A phenylalanine in a surface loop, two residues along from an arginine, is the landmark of this site on an AA9 family lytic polysaccharide monooxygenase from sordariomyceta. Facing it is a helical minibinder of 67 residues. Every structure here is computed, and every verdict on binding comes from a prediction about the interface, with nothing measured.

Target: MDSYTKVRSSHSSLLNGGSPSVDEFNTCTRVPPSNSPVTTVTSGDIRCNVGGSKGVTGICAAPAGGNMTVEMHAQPGDRSFSNQAIEGNHFGPVIVYMSKVTDATTDPGSGSWLKADEEGYNSTTKKWGTDTLNSNCGHRSFTIPASISPGAYLSAGGAQLYMSCYQVNITGGGAASPAGVSFPGAYNATDPGILIDIYKPIIDYVIPGPAVFAE

Starting binder: MSAESFLDKLEGLVNNIELYSKEEAEANLKDFQKKFKELAEAGELTDEQKKRAMELLEKVKELLKKM

Here is the predicted structure of the unmutated complex.
């Protein structure tokens, strides 16, 4: 219980001047300007969403080996469990990346990103990661790798193309410094996990990017 | 909201209740009770779904007492 930290993002960002009355962890979130998806996977926006190269002042602490929870909202301040976190027919994987940085409040996200968590498509249940996210009212919990080195990180998480970045200080941990991928670079606009017709039968969905870091 | 979606989200509240203050969790319980009544009155819940919903709503109430 005590080994997890709540980290939130607003999918429907507050564009200057407002804050959700119930979103107490938003101070470490690089809040996107809108709930619109990132449209170009070959630009720097694929890191931390539009405008996400600019940091904020807050930092959320989390222990290595503990849990973090990404919280997504379709509308500003709507933490109601009865509402969808991803509105409409926006289906896809939910993915979390982490990048070790020198200063989480200023780093533009241009370094190396390890994949910490993912959920794609289950062809048996016909459920996407976004369906699971919505069933948990916008929450995706994942375990921070216990072996990673402590210090400043950016974490990018959420439904594919709807991610936000979080400014995190990881405590404890070990000496692991896993190889990662670069953004842009790791995704191709024609990747079958990105350019896909979700209304046709899907037998074997391949989530874009690297495998989840194995400790 | 379909009956299946309602039950999934109510289970989500049970599983994630610690992420909310007591006041926020109480507000969500009230919303779920209202939605339960609406679905039941519309005839959109099977007897098994009604039983499951009542079990989950009771579990939320039990958890709230501990907060």
């Amino acid at each position: 219980m005590d080994s997890y930290t709540k980290v939130r993002s607003s999918h429907s960002s507050l564009l200057n001047g407002g804050s959700p009355s119930v979103d107490e962890f938003n101070t470490c979130t690089r809040v996107p300007p809108s709930n619109s998806p990132v449209t170009t996977v070959t630009s720097g926006d694929i890191r931390c969403n539009v405008g996400g190269s600019k940091g904020v002042t807050g930092i959320c602490a989390a222990p290595a080996g503990g849990n973090m929870t990404v919280e997504m909202h379709a509308q500003p301040g709507d933490r109601s469990f009865s509402n969808q976190a991803i509105e409409g027919n926006h289906f896809g994987p939910v993915i979390v990346y982490m990048s070790k940085v020198t200063d989480a409040t200023t780093d533009p996200g241009s370094g190396s990103w390890l994949k910490a968590d993912e959920e794609g498509y289950n062809s048996t249940t016909k459920k996407w990661g976004t369906d699971t996210l919505n069933s948990n009212c916008g929450h995706r919990s994942f375990t921070i790798p216990a072996s990673i080195s402590p210090g400043a990180y950016l974490s990018a998480g959420g439904a594919q193309l709807y991610m936000s970045c979080y400014q995190v200080n990881i405590t404890g941990g070990g000496a692991a410094s896993p190889a990662g991928v670069s953004f842009p670079g790791a995704y191709n606009a024609t990747d079958p996990g990105i350019l896909i017709d979700i209304y046709k039968p899907i037998i074997d969905y391949v989530i874009p990017g690297p495998a989840v870091f194995a400790e | 909201m379909s009956a299946e979606s309602f039950l999934d989200k109510l289970e989500g509240l049970v599983n994630n209740i610690e992420l909310y203050s007591k006041e926020e969790a109480e507000a969500n319980l009230k919303d779920f009770q209202k939605k339960f009544k609406e679905l039941a009155e519309a005839g959109e819940l099977t007897d098994e779904q009604k039983k499951r919903a009542m079990e989950l709503l009771e579990k939320v109430k039990e958890l709230l007492k501990k907060m």

The landmark is target Phe81. Binder Lys9 on helix 1 and Phe32 on helix 2 lie against it, while binder Glu24 forms a salt bridge with target Arg79. Each round edits the running best, initially this starting design, and edits carry forward only if they come out ahead.

## Round 1: Asp31

Asparagine in place of binder Asp31 leaves predicted affinity about the same. The aspartate, on helix 2, only grazes target Ser80, and the asparagine finds no lasting partner, so the charge seems to matter little.

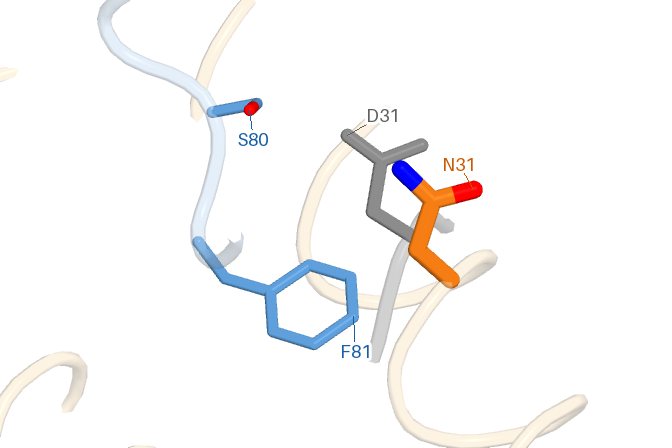
Asparagine (orange) in place of binder Asp31 (gray), with target Ser80 and Phe81 in blue. Each close-up shows one of several predicted models, with close polar atoms joined by dashes; the text follows the consensus of the predictions, so the two can differ.

## Round 2: Leu19

With tyrosine in place of binder Leu19, the design comes out level in the prediction. On helix 1, the leucine touches target Lys6 and His139. The tyrosine instead meets target Leu15 and Thr69, hydrogen bonding to the latter, and keeps the backbone bond to target Arg79. Binder Lys9 also gains hydrogen bonds, yet the exchange brings no net benefit.

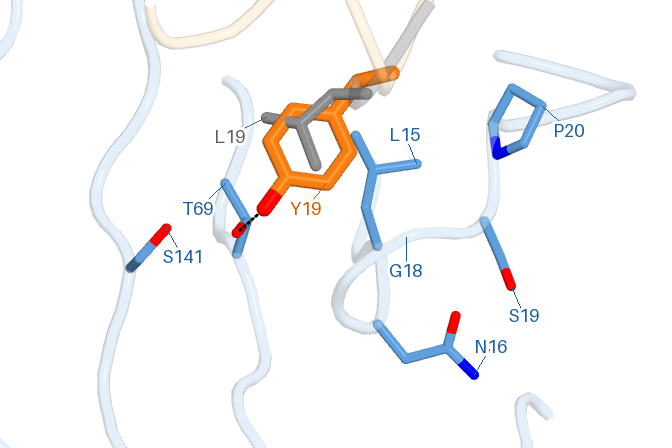
Tyrosine in place of binder Leu19, near target Leu15 and Thr69.

## Round 3: Asn16

Proline in place of binder Asn16 comes out behind in the prediction. The asparagine hydrogen bonds to target Asn136 and rests on target His139, whereas the edited binder cannot be placed reliably. Proline lacks a backbone amide hydrogen and probably distorts helix 1.

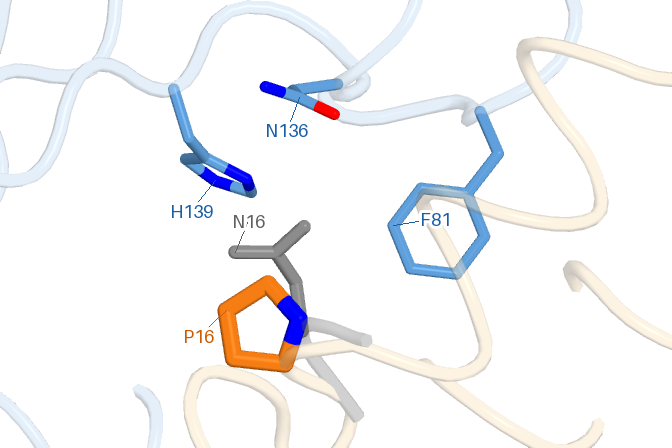
Proline in place of binder Asn16, with target Phe81, Asn136 and His139.

## Round 4: Asp8 and Asn28

Serines in place of binder Asp8 and Asn28 make little difference to predicted affinity. Either residue at position 8, on helix 1, merely brushes target Ser135. On helix 2, Ser28 gives up the asparagine's hydrogen bond to the backbone of target Phe81, while binder Leu19 picks up target Leu15. That hydrogen bond appears dispensable here.

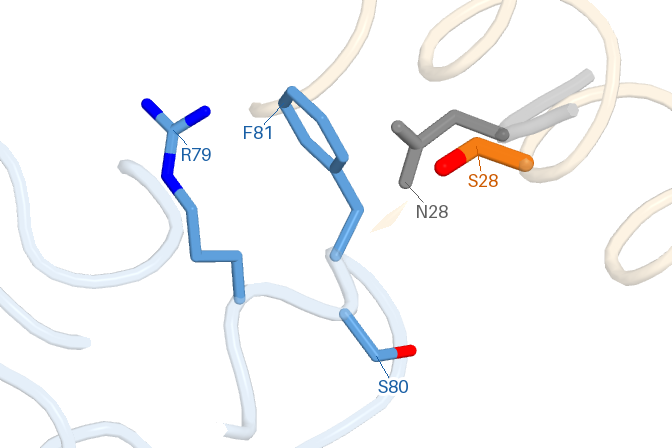
Serine in place of binder Asn28, beside target Arg79, Ser80 and Phe81.

## Round 5: Tyr20 and Asn28

With phenylalanine in place of binder Tyr20 and arginine in place of Asn28, predicted affinity is lower. Tyr20, in the loop after helix 1, lies against target Arg79 and His139 and hydrogen bonds to the Arg79 backbone. The variant has no trustworthy pose to compare. It loses a hydroxyl and gains a long cation near the target's arginine, and neither edit can be blamed alone.

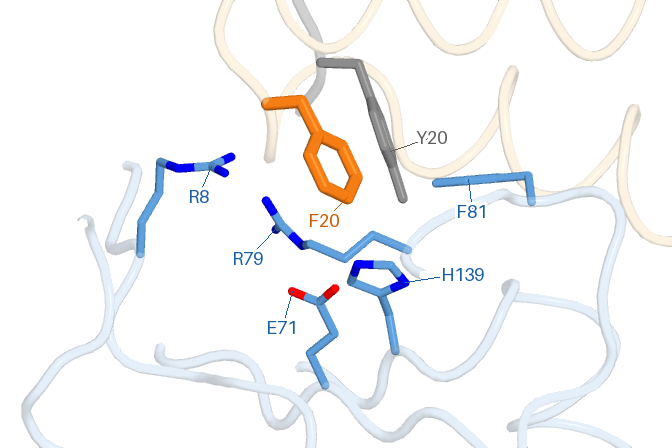
Phenylalanine in place of binder Tyr20, among target Arg79, Phe81 and His139.

## Round 6: Met1 and Tyr20

Leucine in place of binder Met1, together with aspartate in place of Tyr20, falls behind in the prediction. The terminal methionine has no stable contact, and the variant's placement is uncertain. Putting a carboxylate where a ring was packed is a plausible cost, though the pair does not isolate it.

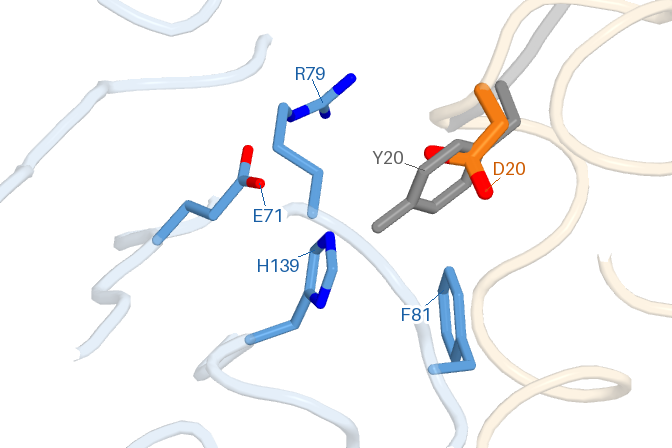
Aspartate in place of binder Tyr20, with target Glu71, Arg79, Phe81 and His139.

## Round 7: Asn28 and Asp31

Phenylalanine in place of binder Asn28 and glutamate in place of Asp31 leave the prediction essentially unchanged. The new ring spreads over target Arg79, Ser80 and Phe81, while the glutamate skims target Ser80 and Ser82. Binder positions 20 and 28 both lose their hydrogen bonds to the target backbone, which may cancel the added packing.

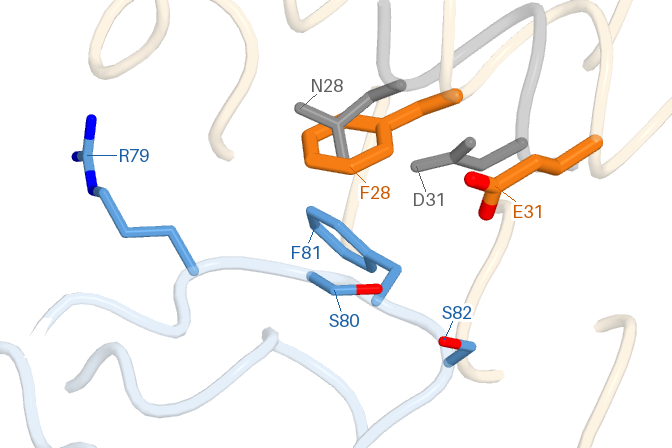
Phenylalanine in place of binder Asn28 and glutamate in place of Asp31, along target Arg79 to Ser82.

## Round 8: Glu18

Lysine in place of binder Glu18 roughly ties with the running best in predicted affinity. This helix 1 glutamate hardly reaches target Lys6, and the lysine holds no contact. Binder Asn16 loses its hydrogen bond to target Asn136 at no evident cost.

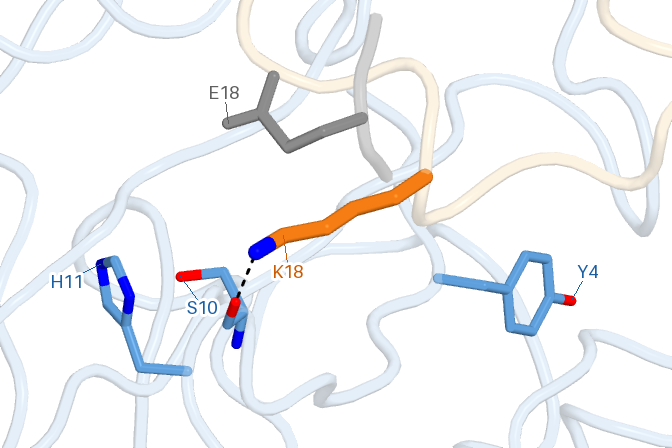
Lysine in place of binder Glu18, with target Tyr4, Ser10 and His11.

## Round 9: Lys9

Given serine in place of binder Lys9, predicted affinity holds steady. The lysine runs along target Phe81, Ser135 and Cys137 and hydrogen bonds to the backbone of target Asn83. Serine loses these contacts but bonds to the Phe81 backbone, which perhaps compensates.

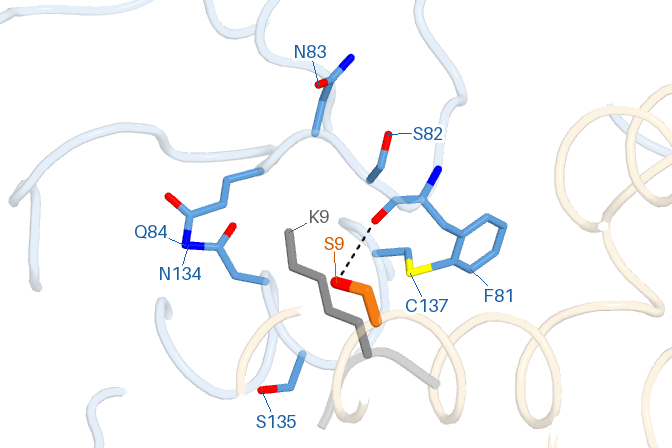
Serine in place of binder Lys9, near target Phe81, Asn83, Ser135 and Cys137.

## Round 10: Leu13 and Asn16

With methionine in place of binder Leu13 and valine in place of Asn16, predicted affinity is higher. On helix 1, Leu13 has no steady partner, but the longer methionine reaches target Phe81. The valine gives up the hydrogen bond to target Asn136, stays on target His139 and also meets Phe81. Binder Lys9 gains hydrogen bonds to target Gln84 and the backbone of target Asn134.

Nonpolar cover for the target's ring is a likely reason, although the credit cannot be divided. Both edits enter the running best.

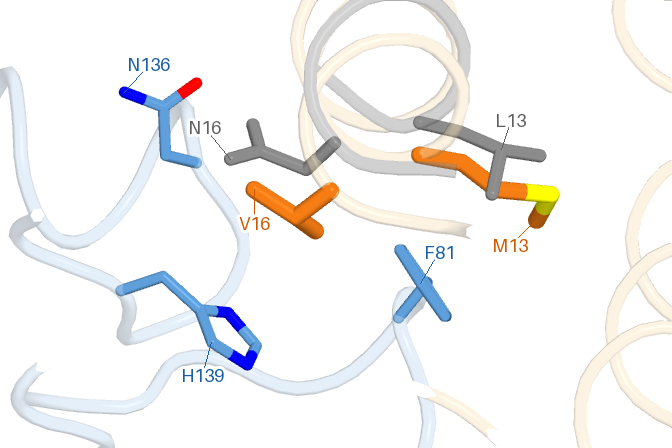
Methionine in place of binder Leu13 and valine in place of Asn16, with target Phe81, Asn136 and His139.

## Round 11: Lys9 and Leu19

Asparagine in place of binder Lys9, plus glutamate in place of Leu19, comes out behind in the prediction. In the running best, Lys9 bonds to target Gln84 and Asn134, and Leu19 nestles among target Leu15, Gly18, Thr69 and His139. No dependable pose emerges for the variant, so shorter reach at position 9 and buried charge at 19 remain possibilities only.

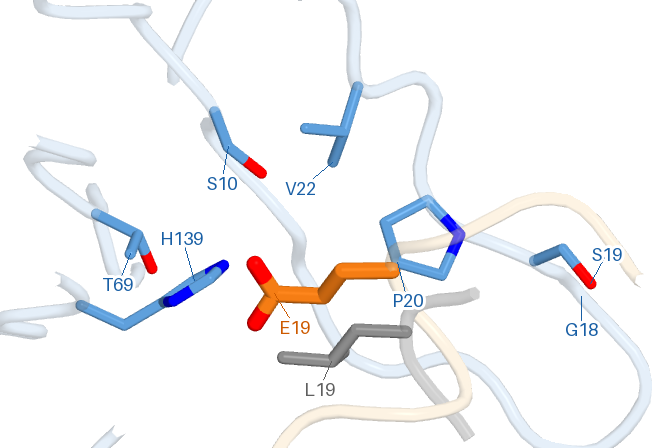
Glutamate in place of binder Leu19, near target Gly18, Thr69 and His139.

## Round 12: Lys9

Arginine in place of binder Lys9 gives much the same predicted affinity. It stays against target Ser82, trading the lysine's hydrogen bonds for one to the Ser82 backbone and for packing against target Gln84. One donor seems able to stand in for another, and the running best keeps lysine.

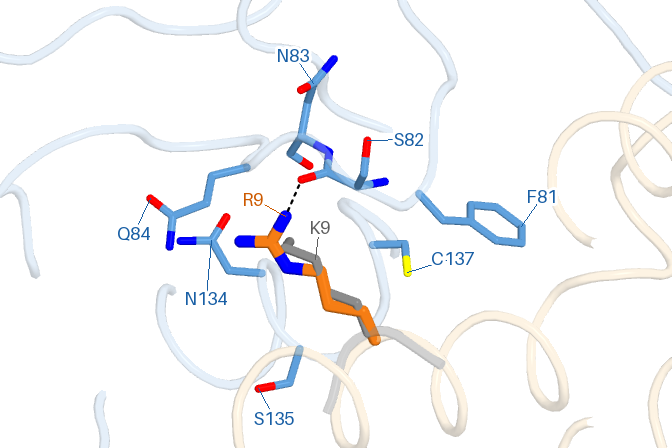
Arginine in place of binder Lys9, with target Ser82, Gln84 and Asn134.

## Round 13: Lys9

For leucine in place of binder Lys9, predicted affinity is lower. Leucine still touches target Ser82, but its side chain cannot hydrogen bond to target Gln84 or Asn134. Since serine and arginine each find a backbone partner and hold level in their rounds, hydrogen bonding probably matters more here than charge.

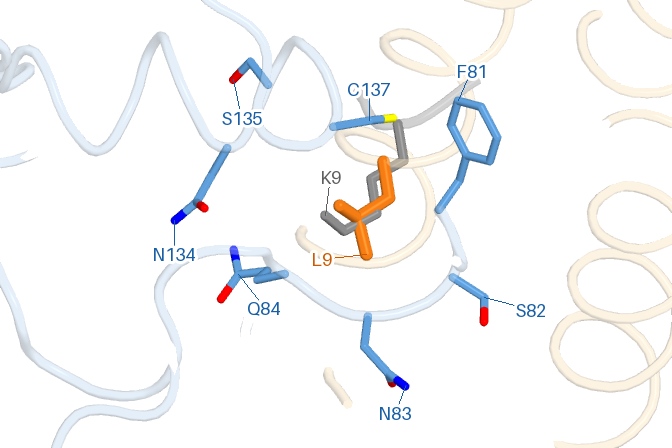
Leucine in place of binder Lys9, beside target Ser82, Gln84 and Asn134.

## Round 14: Tyr20

Alanine in place of binder Tyr20 comes out far ahead in the prediction. The tyrosine lies against target Arg79, Phe81 and His139, whereas alanine scarcely reaches Phe81. Hydrogen bonds to Arg79 vanish from both position 20 and the backbone of binder Leu19. Meanwhile, binder Ile17 settles on Phe81, and binder Asp8 touches and hydrogen bonds to target Ser135.

The contacts do not fully explain so large a gain, but removing the tyrosine may let helix 1 seat better. Alanine carries forward.

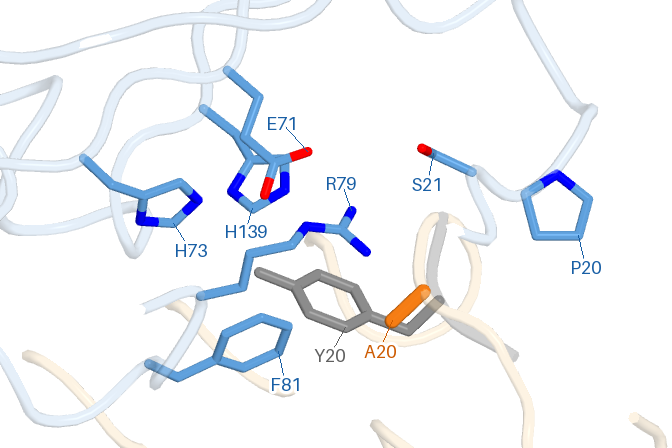
Alanine in place of binder Tyr20, with target Arg79, Phe81 and His139.

## Round 15: Ala20

With phenylalanine in place of binder Ala20, predicted affinity is far higher, and the edit is kept. Where alanine only grazes target Phe81, the ring fits among target Arg79, Phe81, Cys137 and His139. Binder Asp8 leaves target Ser135 for a salt bridge with target Lys127. Binder Lys9 shifts from target Ser82 onto Phe81 and bonds to its backbone.

In this background phenylalanine beats alanine, which beats tyrosine, suggesting that the site welcomes the ring but accommodates the hydroxyl poorly. The same phenylalanine falls behind in round 5, where it comes with binder Arg28 and without Met13 and Val16. Either difference could be responsible.

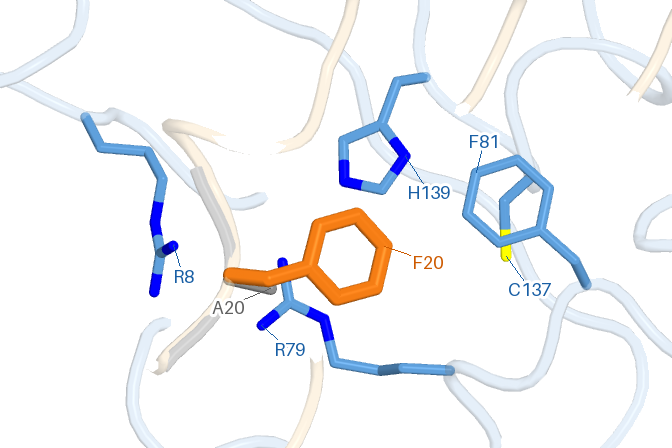
Phenylalanine in place of binder Ala20, the old binder laid onto the new pose, with target Arg79, Phe81, Cys137 and His139.

## The overall best

The round 15 design is the overall best, far ahead of the start in predicted affinity and with a confidently modelled interface. It carries methionine in place of Leu13, valine in place of Asn16 and phenylalanine in place of Tyr20.

Final binder: MSAESFLDKLEGMVNVIELFSKEEAEANLKDFQKKFKELAEAGELTDEQKKRAMELLEKVKELLKKM

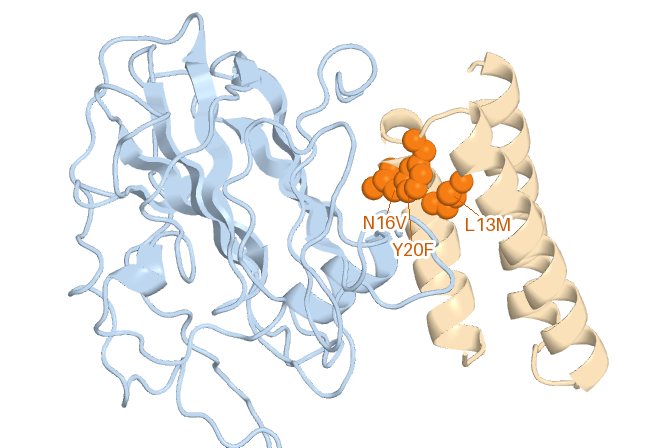
The final complex, with the target pale blue, the binder pale orange and side chains that differ from the start as orange spheres.

## What this target wants

The predictions favor nonpolar side chains around target Phe81, supplied by binder Met13, Val16, Phe20 and Phe32, with Val16, Leu19 and Phe20 also covering target His139. At binder position 9 they favor a hydrogen bond donor that reaches the Phe81 loop.

Polar contacts complete the modelled interface. Binder Asp8 and Glu24 pair with target Lys127 and Arg79 respectively, binder Asn15 bonds to target Asn136, and binder Asn28 bonds to the target loop's backbone. Binder positions 18 and 31 appear tolerant.

The predictions disfavor proline at binder position 16, leucine at 9 and, once Met13 and Val16 are present, tyrosine at 20. Acidic residues at 19 or 20, asparagine at 9 and arginine at 28 also call for caution, though that evidence comes only from paired edits.